Design review of a nanobody against a fish-egg lectin-like protein

The nanobody covers a surface of beta strands and adjoining loops on the fish-egg lectin-like protein of Synchiropus splendidus. Methionines, leucines and glycines make up much of this surface, alongside several acidic and basic side chains.

Target sequence: MKTAIALLLLSCFLAASHAFRCEEAPRYYGLRQFDAGQGMLVATNRYRTLMLTGTHWSLLSYQRFRHISIGRSGLWATDSSNKLFKMVGSKFLEATGLKLKVVAAGGNDFLMGVRASDNRTVCVRGSSALHYKGVGSVSWVLKTNIMKEISCGQNRCWAVDSSNRVYVMWNINQYCGGTSWVRVTGTSLKSVKVGQDGTVFGVMPNGVVCERRGITNSNPRGSSWREFPMCIAVDRLAYDLGRLWIASKSGLLLECRR

Starting nanobody sequence: EVQLVESGGGLVQPGGSLRLSCAASGFTFSGSNMSWVRQAPGKGLEWVATILAIIPMTYYVDSVKGRFTISRDNAKKSLYLQMNSLRAEDTAVYYCARLRSVILVGFREDDIDHRGQGTLVTVSS

In silico complex, binder last:
Amino acid sequence: MKTAIALLLLSCFLAASHAFRCEEAPRYYGLRQFDAGQGMLVATNRYRTLMLTGTHWSLLSYQRFRHISIGRSGLWATDSSNKLFKMVGSKFLEATGLKLKVVAAGGNDFLMGVRASDNRTVCVRGSSALHYKGVGSVSWVLKTNIMKEISCGQNRCWAVDSSNRVYVMWNINQYCGGTSWVRVTGTSLKSVKVGQDGTVFGVMPNGVVCERRGITNSNPRGSSWREFPMCIAVDRLAYDLGRLWIASKSGLLLECRR
Amino acid sequence: EVQLVESGGGLVQPGGSLRLSCAASGFTFSGSNMSWVRQAPGKGLEWVATILAIIPMTYYVDSVKGRFTISRDNAKKSLYLQMNSLRAEDTAVYYCARLRSVILVGFREDDIDHRGQGTLVTVSS
């Protein structure tokens, strides 16, 4: 088992090295979901929430979360009952008044999410996103469209819907302003992630990674997709500060750099 | 533009204490993960301690646990290292570092985004 996995990883590394150099990350039993941001990689499994710290995973919480997001507005999570939590001090404390399936904490001064009741997108205003103290409710507004996944950079968010169509919203501020969701064509994505530097990666339904090219301030939706076939079928990814994290359905996690 | 200026080093006897300071400018200090790293004479860089920005976690190399405390003051844009019960093996140049990624033992140099010129700590009887 270990020898066969090592040979597969070496073969994968050699075959995929045209654009990326990848290394196996420390194992995290039962890895379900992870996010990268603020120089951190945070993850959940069926038992715990952890952060990658060099050669091992360090405990953040014994509480199980379905979805965790790390960004400038903090470390936010949702549980299996769709309750929203923020780490305040060393503890995850519930933010009431809003139930989310998905939370995206990458924005400068806002939080995006997918509302549990109807999958409509919501934006949490900066007064709550940045300054939530661990009691009471958050201040939020309803946005357009139904999405399954959202990821945010500083003032832009990218999302996918249940039909794997891709959207972007830009000029988002602390009052949850900005454009409507704008369709981005050229591929279908089951997952999309936005880094703090504005880089956008996605996972196609067939497990191919792609990057959005041509993103500028005058063209926030970019111009084209560039595909990066990896030697594993990618199920999930995260991106932060030049580090691309990819995972298979089986929970094999790789750290990749260009 | 980014500047990190360490101070507070000096000569101290074993068992003594020092408090290192690092003044930061040219970047958003409150959002940055920060570390102290050190270099003993003739040796490579060694990670000492890390403090995270977004969550209040601190980490220490085993040899300094219980003796050193890393802290920050975001209003003053300053990073600190309180060093107690100093030993001869703590003698080194201490560097304040802004991190690209969280570092612990076995870090890579490119995990450090910027570091200062350092401050010398000498522990001798």

All structures and effects described here are computed predictions, untested by experiment. Numbering runs sequentially along each chain and follows no antibody scheme. Every edit is in the binder, and each mutant is made from and compared with the running best, initially the starting design.

N33I with Y59W is predicted to weaken binding greatly. In CDR1, binder N33 hydrogen-bonds to the backbone of target Q38, whereas isoleucine has no polar group and only rests against target G39. In CDR2, the larger ring at position 59 moves from target M51 to T53. The binder shifts, and its R108 loses a salt bridge to target E255. Either edit could be responsible.

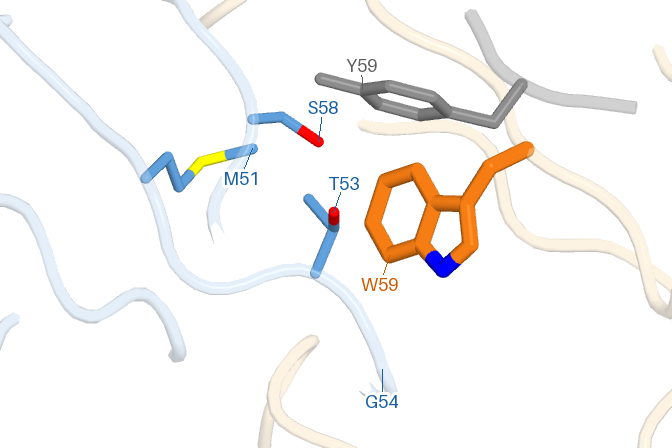
Y59W is shown with the old side chain in gray, the new one in orange, and target M51, T53, G54 and S58 in blue. The close-ups each come from a single predicted structure, whose polar contacts are dashed; the description keeps to bonds found in a majority of the models.

N33R alone has a large negative predicted effect. The hydrogen bond to target Q38 gives way to a complex that cannot be placed reliably. Arginine can donate hydrogen bonds, so its length or charge may be what fits poorly here.

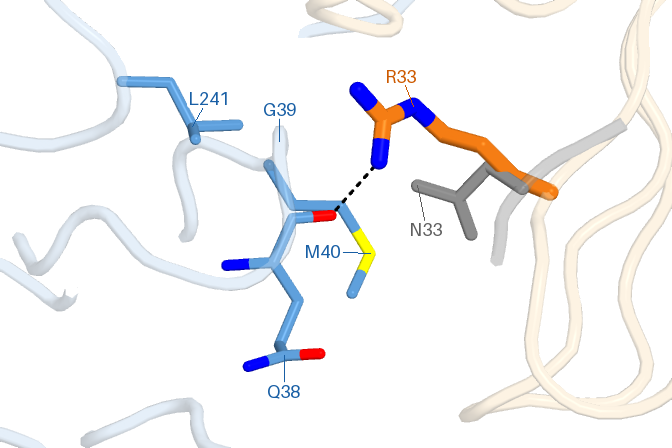
N33R is shown with target Q38, G39, M40 and L241.

Together, N33S and V102N are predicted to weaken binding. Serine makes no consistent contact, perhaps being too short to reach target Q38. In CDR3, binder N102 keeps valine's hydrogen bond to target G39, which runs between backbones and needs no side-chain atom. Binder Y59 also leaves target M51, and binder R108 leaves target E255. The cost cannot be divided between the edits.

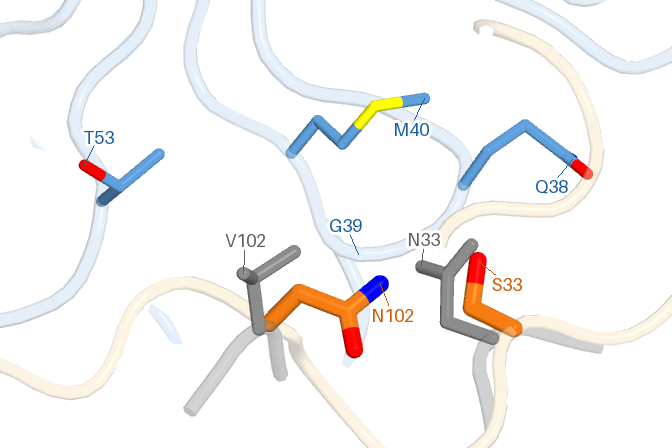
V102N and N33S are shown with target Q38, G39, M40 and T53.

L52M is predicted to leave binding about the same. Like leucine, methionine at this CDR2 position lies against target M51. The binder shifts, losing the hydrogen bond from its N33 and some packing by its I54, while its I55 gains target M51 and its Y59 gains target T53 and G54. These changes may offset one another. Leucine stays.

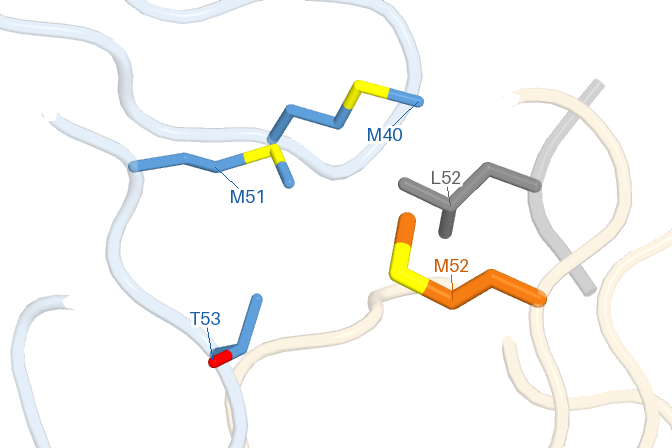
L52M is shown with target M40, M51 and T53.

For N33L with R108D, the predicted effect is strongly negative. No dependable binding arrangement emerges. Leucine cannot supply the side-chain hydrogen bond to target Q38. In CDR3, aspartate removes a positive charge near target R243 and R257, but also puts an acid where arginine paired with target E255. The charge reversal cannot be judged separately.

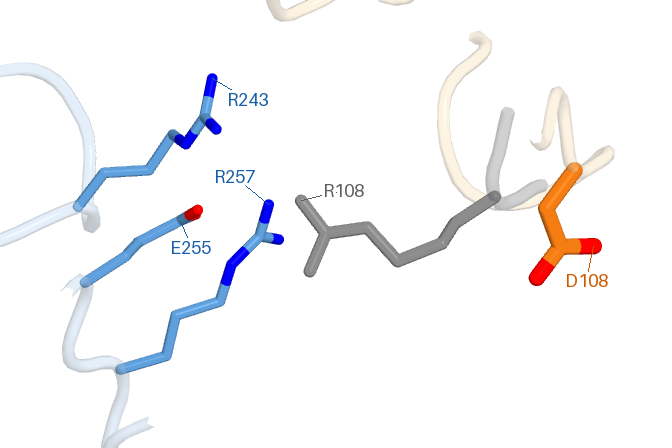
R108D is shown with target R243, E255 and R257.

I54D is predicted to weaken binding sharply. This CDR2 isoleucine nestles against target Q38, R72 and G74, and with aspartate the binder has no well-defined placement. Although an arginine is nearby, the likely problem is losing nonpolar contact while drawing a charged group out of water.

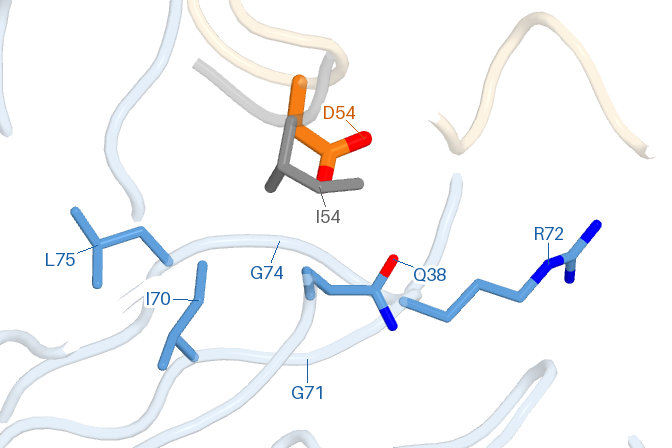
I54D, laid onto the earlier design's pose, is shown with target Q38, I70, G71, R72, G74 and L75.

I103A is predicted to strengthen binding greatly. The CDR3 isoleucine has no consistent partner, and alanine only grazes target T53 and G54, while binder D111 loses its salt bridge to target R257. These contacts do not explain the gain, though a smaller side chain may let the loop settle more easily. This mutant becomes the running best.

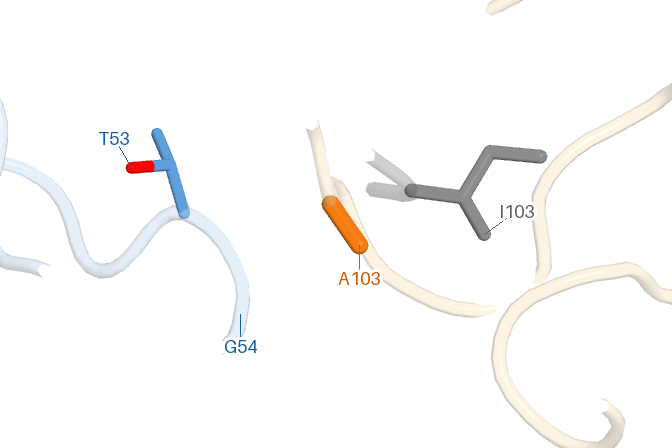
I103A is shown with target T53 and G54.

Y59K with S101Y has an essentially neutral predicted effect. Lysine gives up tyrosine's packing against target M51 and finds no replacement. In CDR3, serine's hydrogen bond to target R243 is exchanged for one from tyrosine to the backbone of target L241, with the new residue lying against target L241 and R243. A loss and a gain may cancel, or both edits may matter little. Neither is carried forward from this mutant.

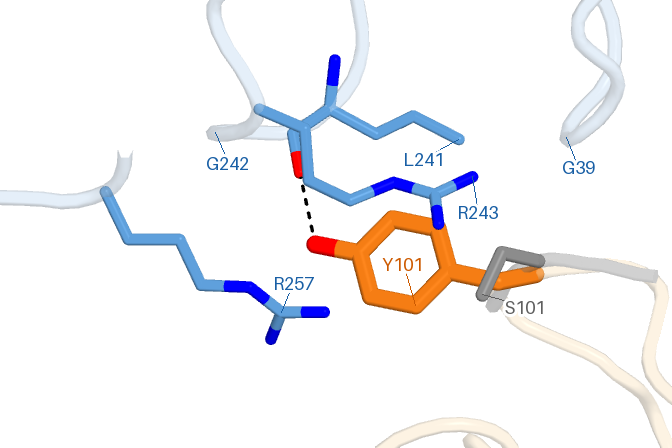
S101Y is shown with target G39, L241, G242, R243 and R257.

The predicted effect of N33Q with A103H is negative. Glutamine preserves the hydrogen bond to target Q38, histidine presses against target G54 where alanine only brushed it, and binder V105 gains target T55. The contacts offer no clear cause. Glutamine's extra flexibility and renewed bulk at position 103 are both plausible costs.

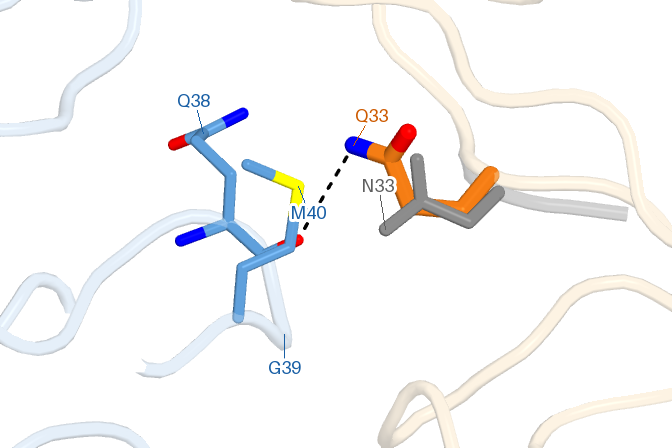
N33Q is shown with target Q38, G39 and M40.

V102S is predicted to weaken binding. The backbone hydrogen bond to target G39 disappears as the binder shifts, and serine instead contacts target L241 and bonds through its backbone to target R243. Binder S101 loses its own bond to that arginine. Valine favors an extended backbone and may help hold CDR3 in register, although asparagine also keeps the original bond in an earlier mutant.

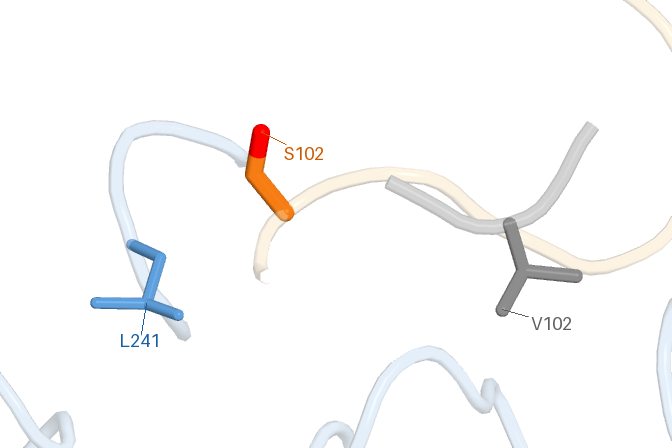
V102S is shown with target L241, with the old binder laid onto the new pose.

A103L has a negative predicted effect. Alanine's light touch on target T53 and G54 is lost, and leucine finds no lasting partner. Isoleucine behaves similarly, which suggests that this position is better served by small size than by added hydrophobic surface.

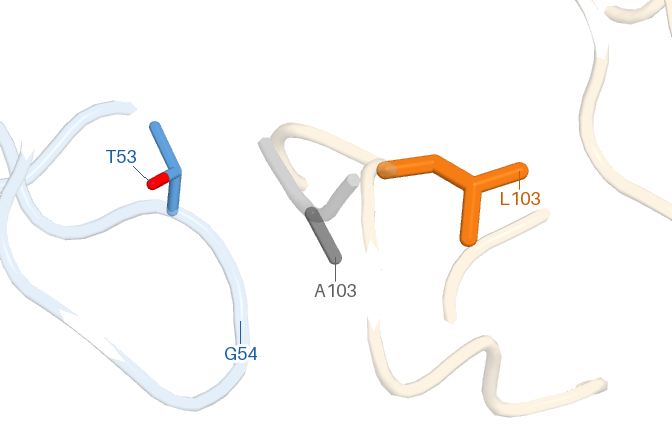
A103L is shown with target T53 and G54.

With P56H, predicted binding is essentially unchanged. The CDR2 proline sits against target G89, which histidine only skims. Neither close contact nor proline's rigidity appears essential here, and the running best keeps proline.

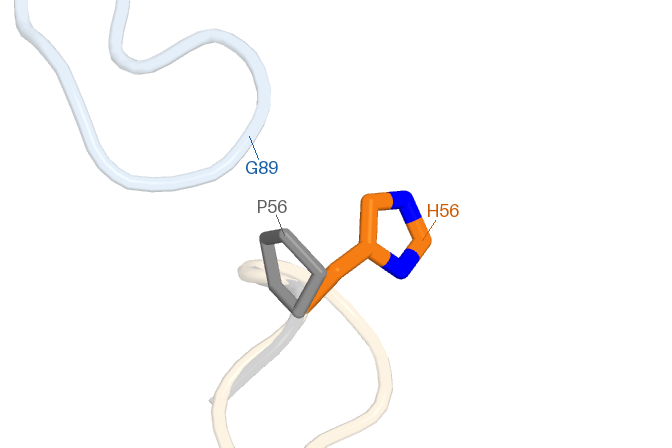
P56H is shown with target G89.

I54V makes little difference to predicted binding. Valine, one carbon smaller, retains target Q38 and G74 but no longer reaches target I70. Set beside the aspartate mutant, this suggests that nonpolar character matters more than exact length. Isoleucine is retained.

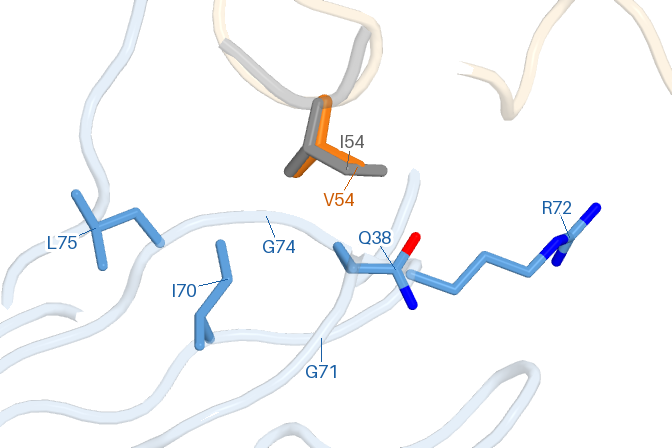
I54V is shown with target Q38, I70, G71, R72, G74 and L75.

N33Y is predicted to weaken binding severely. With a bulky ring replacing the amide that bonds to target Q38, the binder's position becomes uncertain. As with arginine, the result suggests limited room beside this stretch of target backbone.

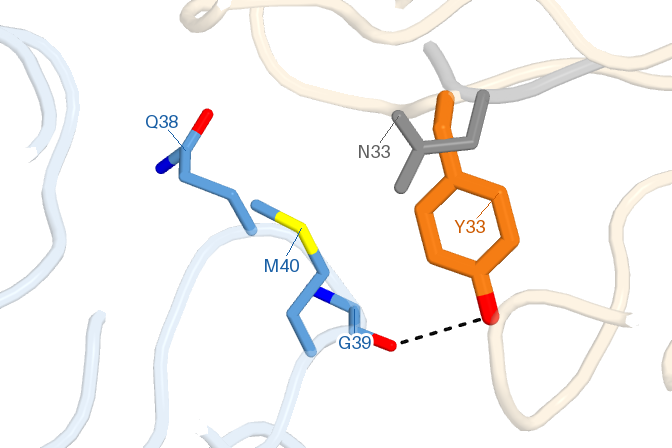
N33Y is shown with target Q38, G39 and M40.

For G106R, the predicted effect is positive. The CDR3 glycine makes only glancing contact with target T55, whereas arginine reaches target E23 and forms a salt bridge. Elsewhere, binder W47 gains target G54, binder T50 and Y59 replace binder L104 against target T53, and binder S101 loses its bond to target R243. The new charge pair is a likely contributor, though the rearranged packing may also help. G106R joins I103A in the running best.

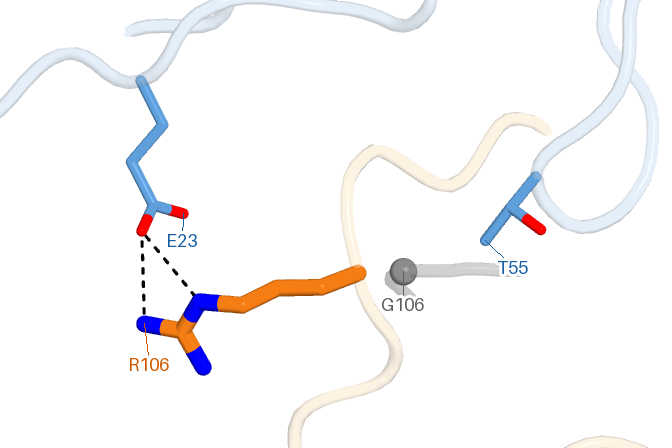
G106R is shown with target E23 and T55, with the old binder laid onto the new pose.

M57F with S101Y is predicted to strengthen binding. In CDR2, methionine contacts target L60, M87 and S90, while phenylalanine lies across target M51, S58 and L60. At position 101, serine's bond to the backbone of target G39 gives way to tyrosine's bonds to the backbone of target G37 and M40, with packing against target G39, M40, D240, L241 and R243. Binder A103 also gains a backbone bond to target G39. Both rings plausibly fill the interface better, but neither is tested alone, and S101Y is neutral when paired with Y59K. Both edits enter the running best.

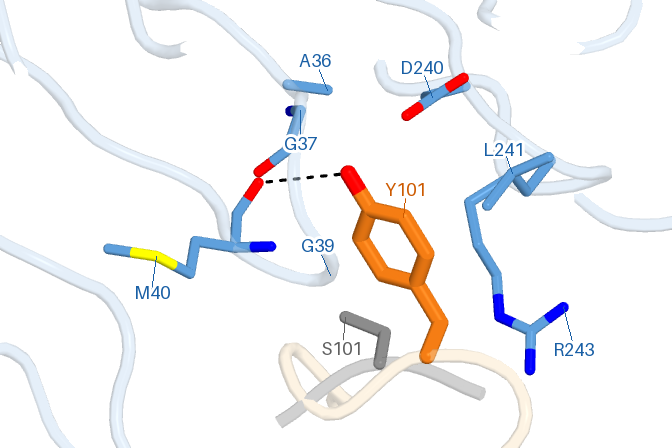
S101Y is shown with target A36, G37, G39, M40, D240, L241 and R243.

R108S has no appreciable predicted effect. Arginine forms a salt bridge with target E23 but also sits near the positive target R257, while serine has no regular partner. Removing an attraction and a repulsion together may balance out. Binder Y101 also trades its bond to the backbone of target G37 for one to that of target L241. The edit is not kept.

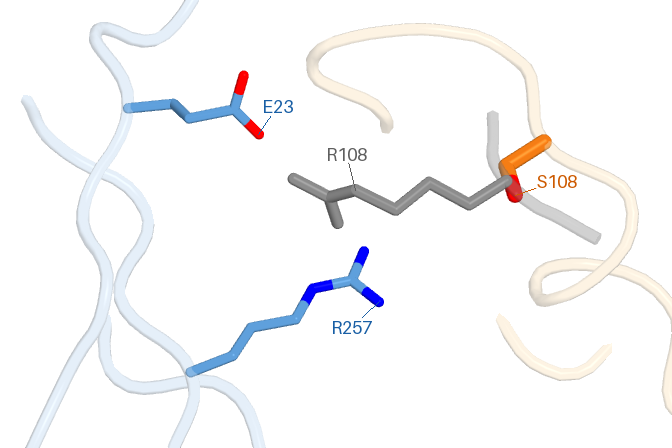
R108S is shown with target E23 and R257.

The best design overall carries M57F, S101Y, I103A and G106R. It is predicted to bind much more strongly than the start, and its interface is modelled with confidence.

Best design sequence: EVQLVESGGGLVQPGGSLRLSCAASGFTFSGSNMSWVRQAPGKGLEWVATILAIIPFTYYVDSVKGRFTISRDNAKKSLYLQMNSLRAEDTAVYYCARLRYVALVRFREDDIDHRGQGTLVTVSS

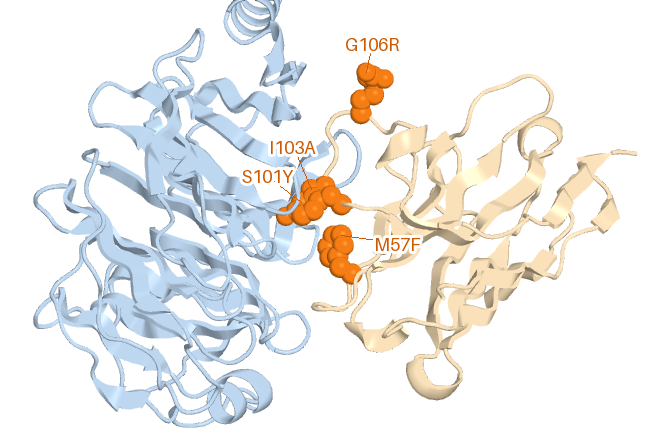
The whole final complex is shown with the target in pale blue, the binder in pale orange, and the side chains changed by M57F, S101Y, I103A and G106R as orange spheres.

The predictions favor a binder that hydrogen-bonds to the target backbone from G37 to M40. Binder N33 does so with a compact amide, and every mutant replacing it fares worse, although only arginine and tyrosine are tested alone. Binder Y101 reaches the same stretch with its side chain, and binder V102 and A103 do so with their backbones. Valine is preferred to serine at 102, and a small residue at 103 gives the largest predicted gain.

In CDR2, the predictions favor nonpolar side chains at binder positions 52, 55 and 57 over target M40, M51, L60 and M87, and at binder position 54 beside target Q38 and G74. Aromatic residues at binder 57 and 101 are supported as a pair, and arginine at binder 106 suits the acidic target E23. L52M, I54V, P56H and R108S are each tolerated. The changes to avoid in the binder are bulk at 33 or 103, an acid at 54 and serine at 102.